Researcher: Which surface does this nanobody cover? Its target is a PadR N-terminal domain-containing transcription regulator from unclassified Candidatus Epulonipiscium.

Target: MNTQLLILQLLSKQDMYGYEMIEELKVKSGEAFDLKVGTLYPLLHKLEINGHVKSYERVTETNKVRKYYSLTPKGEKLLGIQKSDWKKYMTAVQKVLGSNIYE

Starting nanobody: EVQLVESGGGLVQAGGSLGLSCSASGLTVSDVAMGWYRQAPGKQREFVARIMVSGRTKYADTVKGRFTISRDNAKNTVYLQMNSLKPEDTAVYYCSSYRSRYDEYWGQGTLVTVSS

Computed backbone of the complex, before any changes:
Amino acid sequence: MNTQLLILQLLSKQDMYGYEMIEELKVKSGEAFDLKVGTLYPLLHKLEINGHVKSYERVTETNKVRKYYSLTPKGEKLLGIQKSDWKKYMTAVQKVLGSNIYE
Amino acid sequence: EVQLVESGGGLVQAGGSLGLSCSASGLTVSDVAMGWYRQAPGKQREFVARIMVSGRTKYADTVKGRFTISRDNAKNTVYLQMNSLKPEDTAVYYCSSYRSRYDEYWGQGTLVTVSS
Repeated sequence: MNTQLLILQLLSKQDMYGYEMIEELKVKSGEAFDLKVGTLYPLLHKLEINGHVKSYERVTETNKVRKYYSLTPKGEKLLGIQKSDWKKYMTAVQKVLGSNIYE
Repeated sequence: EVQLVESGGGLVQAGGSLGLSCSASGLTVSDVAMGWYRQAPGKQREFVARIMVSGRTKYADTVKGRFTISRDNAKNTVYLQMNSLKPEDTAVYYCSSYRSRYDEYWGQGTLVTVSS
């Protein structure tokens, strides 16, 4: 699973805090993905240190202050690269499996 | 020029029901997180309900089971169905949109009064 690609994609549409990303990914994937906090937060830290996202504080729907994440222009470029790499990967897999795996 | 216009507020007896609408222009309600907040006299604005782009909903504990947020993408409108109303629900209700800290909008509000 390419967790980084998925998180960058979520943030390209909507600023979110960590738990929102987990819930949104679960819903959008039809329950196929169940991202854990122990995987998510180290990834967000890495992305922020590398300048792909930035964070700010905001009061949530539960009246708690939470760290929201926003995709930066550098992060948008990374998302584009990762989408291209994913497309190349899926094309290669399709060639190995044959052209009729979906019909 | 984003505009959010609430309607449907009014006076209702405790135990009654009321439906609020939020008509949007300048944005598409299915493309951004939409929400309802309320502010009672002398109190801070508080969260009521939220609907995410995915359709996922969240509610304040004080309204769970009584209020339902929904949207009609064809009419570009967000709704708040309020059932089993209590005097404590008396407030000005605001529609909001939130994409990012620089892309957040609020309506002017609609007053809901719940009499005992």

Modeller: It covers a target loop around Q14 and D15, an acidic helix face bearing E20, E23 and E24, and strands carrying Y56, R58, E61 and Y68. Numbering runs sequentially along each chain, with no antibody scheme. The structures and the effects on binding are all computed, and none has been measured.

Researcher: What does S100W do? This CDR3 serine rests against the target's D15.

Modeller: It is predicted to impair binding. The mutant has no reliable placement on the target, perhaps because tryptophan is too bulky here. The starting sequence remains the working design.

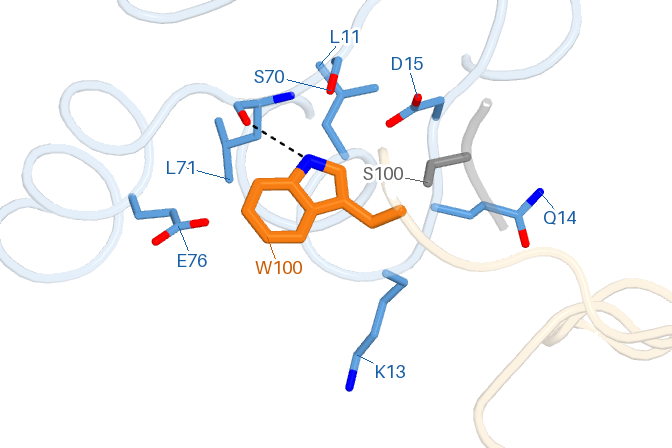
S100W, with the old side chain gray, the new one orange and target residues, including K13, Q14 and D15, blue. Here and below, any dashes link polar atoms that lie close in one sampled model; a bond that most other predictions lack is treated as absent in the text.

Researcher: Next door, R101 lies against target Y56, hydrogen-bonds to it through the backbone, and sits near the target's positive K54. What about R101M?

Modeller: That is computed to be unfavorable, and the bound arrangement is uncertain. Any relief of charge repulsion apparently fails to compensate for losing arginine.

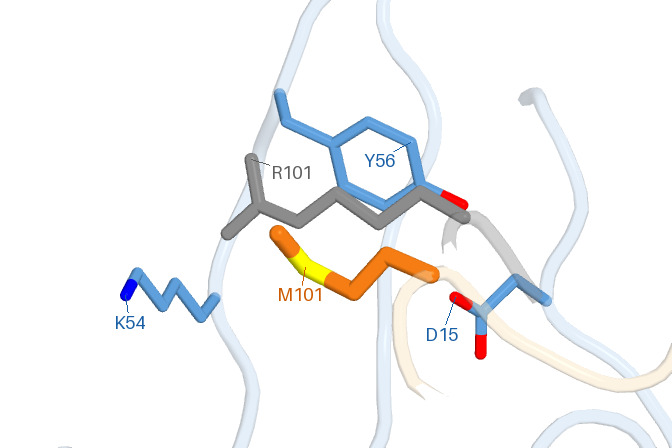
R101M beside target D15, K54 and Y56.

Researcher: In CDR2, K58 touches target E61 and forms a salt bridge with it. How does K58L fare?

Modeller: Predicted binding is essentially unchanged. Leucine only grazes E61, suggesting that this salt bridge adds little. The working design keeps lysine.

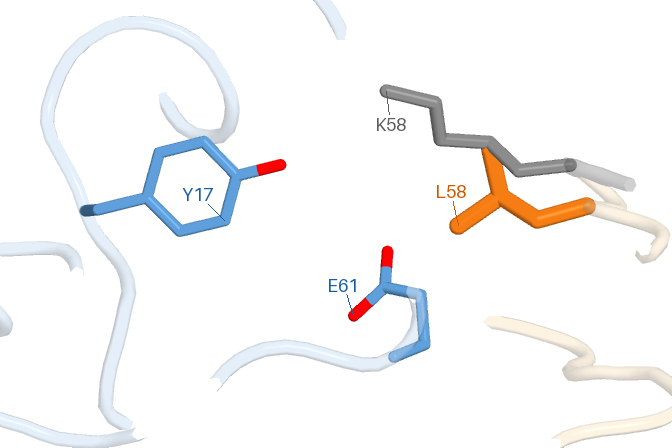
K58L with target Y17 and E61.

Researcher: And R99Q? This CDR3 arginine hydrogen-bonds to the backbone of target K13, while its own backbone bonds to target Q14 and D15.

Modeller: The mutant is expected to be a much weaker binder. No dependable complex emerges, so it is only a guess that arginine's reach or charge matters.

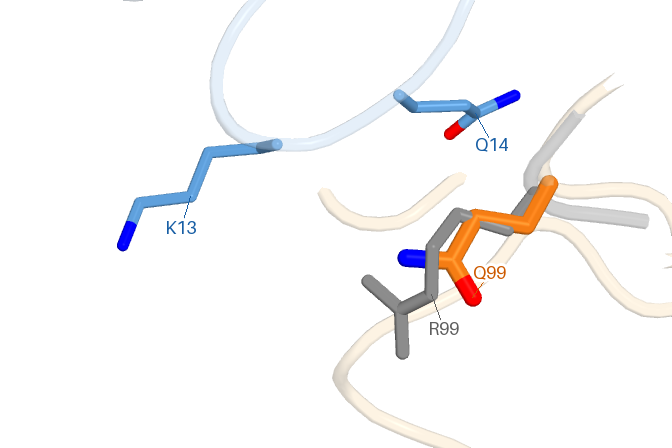
R99Q near target K13 and Q14.

Researcher: E104 in CDR3 forms a salt bridge with target R58. What happens with E104W?

Modeller: A large predicted loss follows, with no trustworthy binding geometry. Tryptophan removes the negative charge and adds bulk, and either could be responsible.

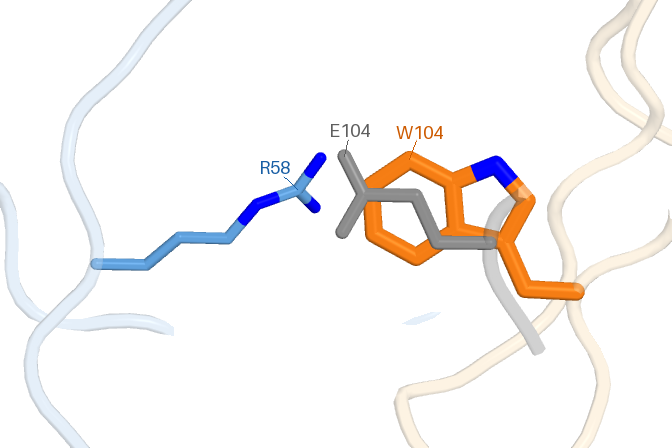
E104W beside target R58.

Researcher: R101D reverses the charge of the binder arginine that lies on target Y56, near K54. What is the result?

Modeller: It is computed to be strongly unfavorable, and its contacts are uncertain. An acid might attract K54, but that simple pairing seems a poor guide here.

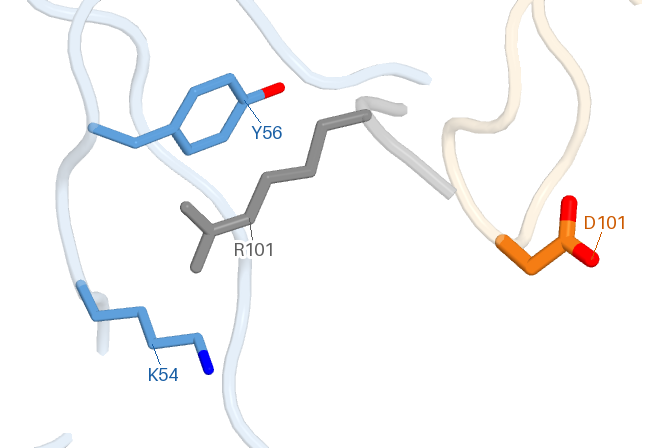
R101D laid onto the earlier design's pose, with target K54 and Y56.

Researcher: What about R99G, which removes the side chain reaching the backbone of target K13?

Modeller: That is predicted to impair binding severely. The mutant cannot be placed reliably; losing arginine, loosening CDR3, or both may contribute.

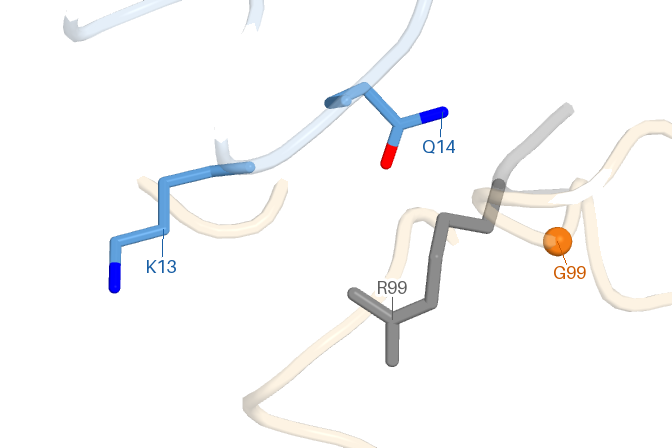
R99G overlaid on the earlier design's pose, near target K13 and Q14.

Researcher: And S100G, at the serine touching target D15?

Modeller: Binding is expected to stay about the same. Glycine just brushes target D15 and Y56, while binder R101 gains a backbone hydrogen bond to D15. A small residue seems sufficient here, and serine stays.

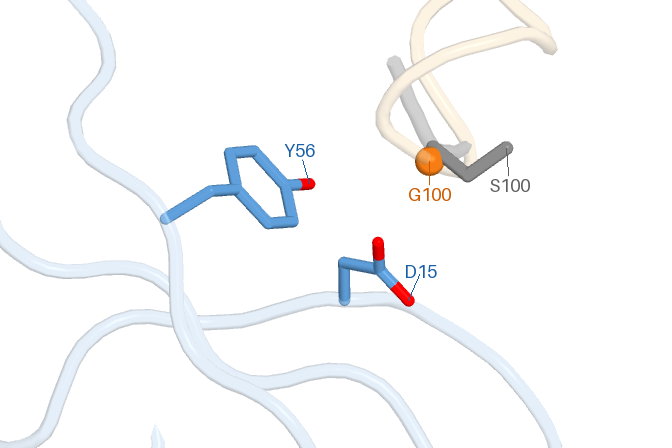
S100G with target D15 and Y56.

Researcher: R99Y puts an aromatic ring in place of the arginine bonded to the target's K13 to D15 stretch. How does that compare?

Modeller: The predicted loss is large, and no convincing pose appears. Size and a hydrogen-bonding group are apparently not enough to replace arginine.

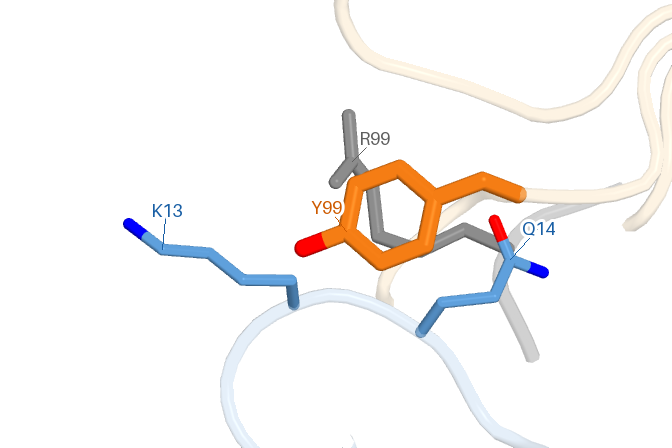
R99Y laid onto the earlier design's pose, beside target K13 and Q14.

Researcher: What does R101E do, placing a longer acid where arginine meets target Y56 near K54?

Modeller: It is expected to give a far weaker binder, with no settled geometry. Both acids fare worse than methionine, which suggests that negative charge suits this position poorly, though the contacts don't show why.

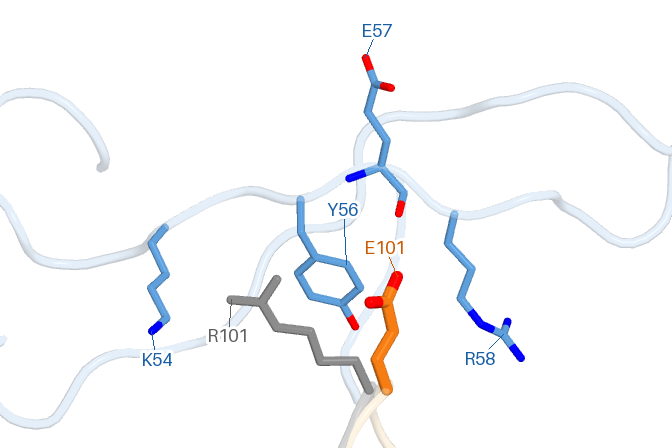
R101E overlaid on the earlier design's pose, with target K54, Y56, E57 and R58.

Researcher: Y98 in CDR3 lies against target R58 and Y68, hydrogen-bonds to Y56, and bonds through its backbone to Q14. What about Y98F?

Modeller: It is predicted to improve binding and joins the working design. Phenylalanine gives up the Y56 bond, keeps the other contacts and also meets target D15. Binder R101 gains a backbone bond to D15. The ring probably matters more than the hydroxyl, whose removal may let CDR3 settle more comfortably.

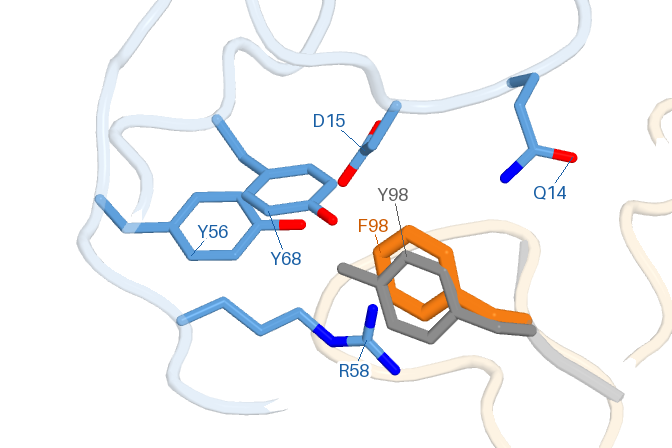
Y98F among target Q14, D15, Y56, R58 and Y68.

Researcher: In this working design, R99 retains its backbone bonds to target Q14 and D15. How does R99E fare?

Modeller: The change is computed to be highly unfavorable, leaving the pose uncertain. Repulsion from target D15 is possible, but would not explain the neutral replacements.

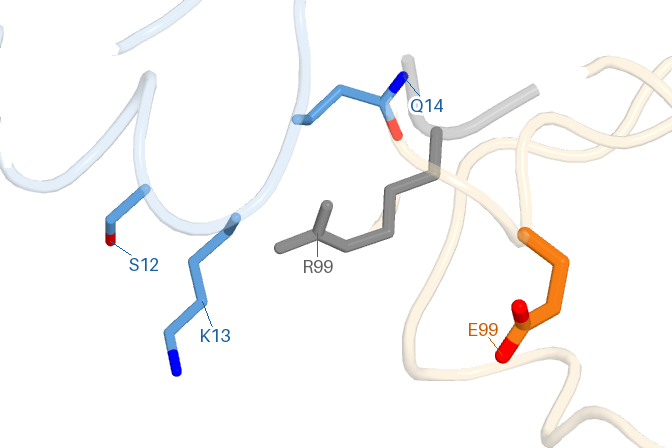
R99E laid onto the earlier design's pose, near target S12, K13 and Q14.

Researcher: And R99S, with a small polar side chain on the backbone that bonds to target Q14 and D15?

Modeller: Another large predicted loss, without a reliable complex. Serine could in principle make the same backbone bonds, so those contacts don't explain it.

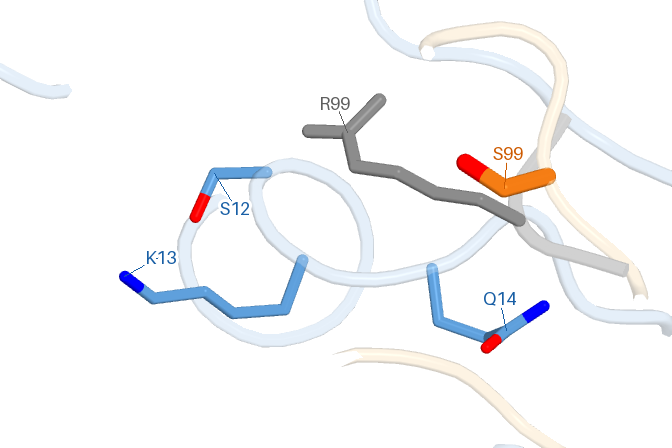
R99S overlaid on the earlier design's pose, with target S12, K13 and Q14.

Researcher: What does R99G do at that same contact with target Q14 and D15, now that the binder has F98?

Modeller: It is again expected to be a much weaker binder, with no clear placement. The preference for arginine seems to hold with either aromatic neighbor.

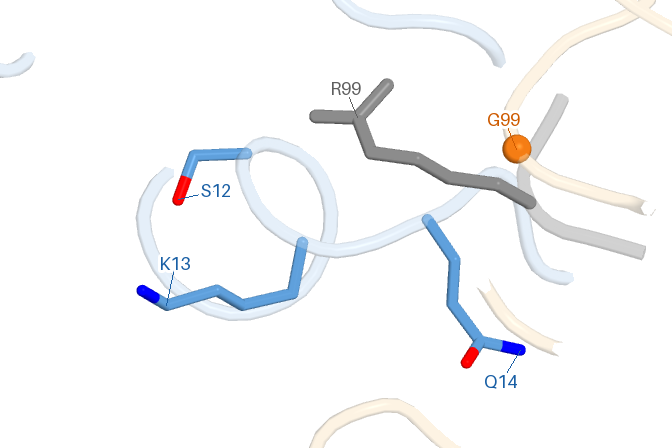
R99G beside target S12, K13 and Q14.

Researcher: Binder F98 rests against target D15, R58 and Y68, with a backbone bond to Q14. What about F98K?

Modeller: It is predicted to impair binding greatly. Lysine keeps only the Q14 bond. Binder R99 and R101 lose their backbone bonds to target Q14 and Y56, respectively, and binder K58 loses its packing against E61, although binder S54 gains a backbone bond to E24. The ring likely anchors CDR3, and a positive charge near target R58 may add repulsion.

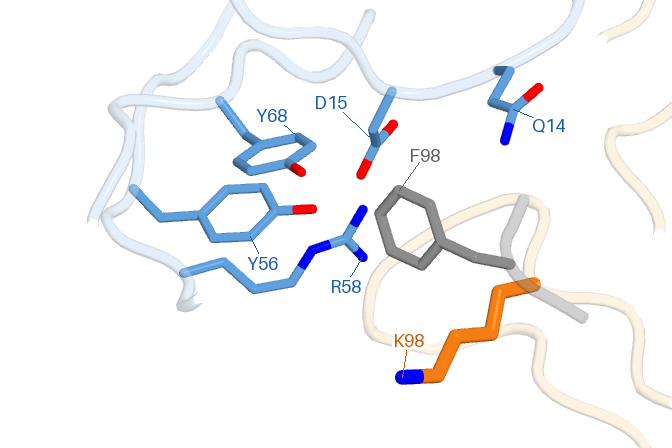
F98K among target Q14, D15, Y56, R58 and Y68.

Researcher: V53 in CDR2 makes only glancing contact with target Q14 and K28. How does V53L do?

Modeller: It brings a predicted gain and is carried forward. Leucine sits against Q14, probably thanks to its longer reach, though binder M52 loses its packing against target E20.

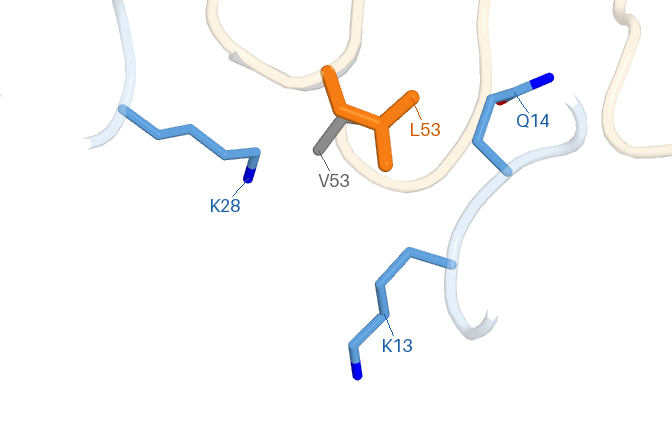
V53L with target K13, Q14 and K28.

Researcher: And D31A in CDR1, where aspartate skims target K13 and Q14?

Modeller: That is computed to be roughly neutral. Alanine lightly touches K13, so the position looks peripheral. The working design retains aspartate.

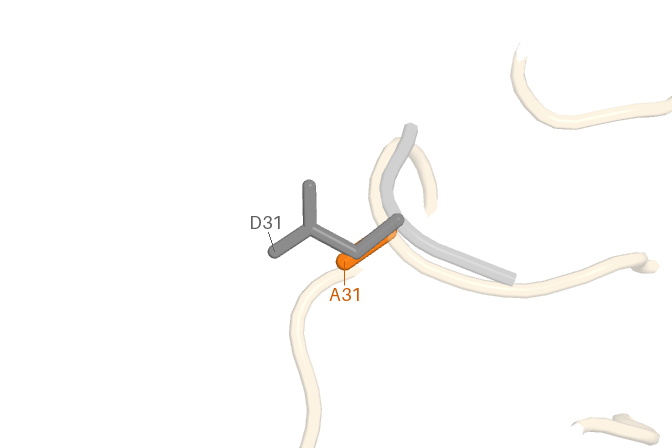
D31A, with no target residue close enough to draw.

Researcher: R56 in CDR2 lies against target E23 and forms a salt bridge with E24. What follows from R56W?

Modeller: The mutant is expected to be a stronger binder and becomes the working design. Tryptophan spreads across target Y19, E20 and E23. Binder M52 now meets target M16, and binder R50 bonds to the backbone of target T60, though it also approaches the like-charged R58. Broad packing on the helix plausibly outweighs the lost salt bridge, since even glutamates offer nonpolar carbons for a ring to cover.

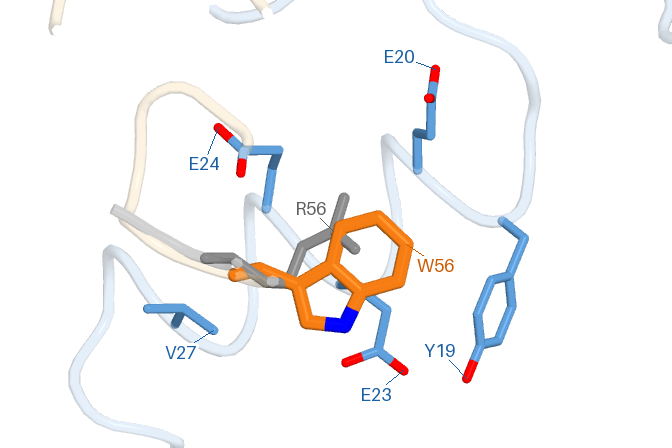
R56W beside target Y19, E20, E23, E24 and V27.

Researcher: What about S54I? This CDR2 serine touches target E24 and V27, and bonds to E24 through both side chain and backbone.

Modeller: It is a predicted loss, so serine stays. Isoleucine keeps the backbone bond and packing and reaches target K28, while binder W56 gains a bond to E24 and contact with V27. However, the hydroxyl bond disappears and binder M52 loses its packing against target M16 and E24, which may cost more than the additions supply.

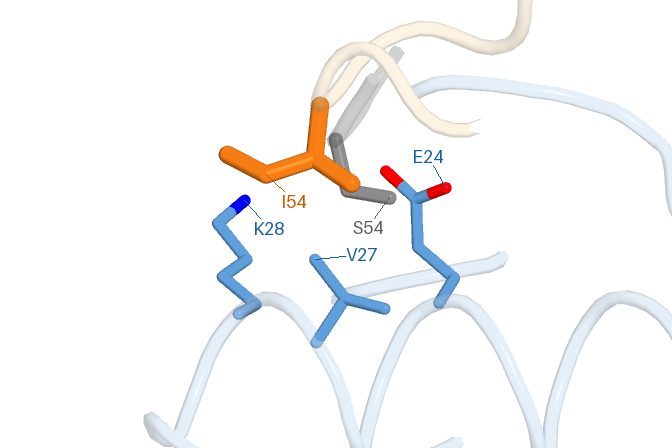
S54I with target E24, V27 and K28.

Researcher: Which design comes out best overall?

Modeller: The one carrying Y98F, V53L and R56W. It is expected to be a much stronger binder than the start, and its interface is modeled with confidence.

Final nanobody: EVQLVESGGGLVQAGGSLGLSCSASGLTVSDVAMGWYRQAPGKQREFVARIMLSGWTKYADTVKGRFTISRDNAKNTVYLQMNSLKPEDTAVYYCSSFRSRYDEYWGQGTLVTVSS

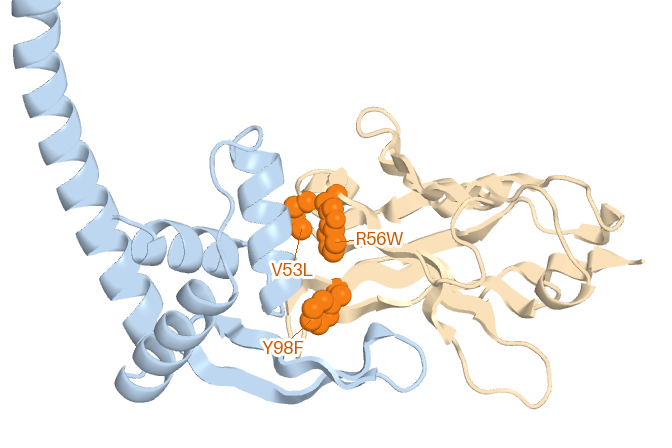
The whole final complex, with the target pale blue, the binder pale orange and the side chains that differ from the start as orange spheres.

Researcher: What does this target want from a binder?

Modeller: The predictions favor nonpolar packing at selected sites within a polar interface. In CDR3, that means phenylalanine at 98 against target D15, R58 and Y68, arginines at 99 and 101 with their backbones bonded to the target, and glutamate at 104 paired with target R58.

In CDR2, they favor leucine at 53 reaching target Q14, tryptophan at 56 across the helix, and a small hydrogen-bonding serine at 54 beside target E24. Binder A33, F47, R50 and M52 also make contacts, but no mutant tests them. Binder positions 31 and 58 appear more tolerant.

The predictions argue against replacing R99, substituting R101 (especially with an acid), putting lysine at 98, or introducing bulky nonpolar side chains at 54, 100 or 104.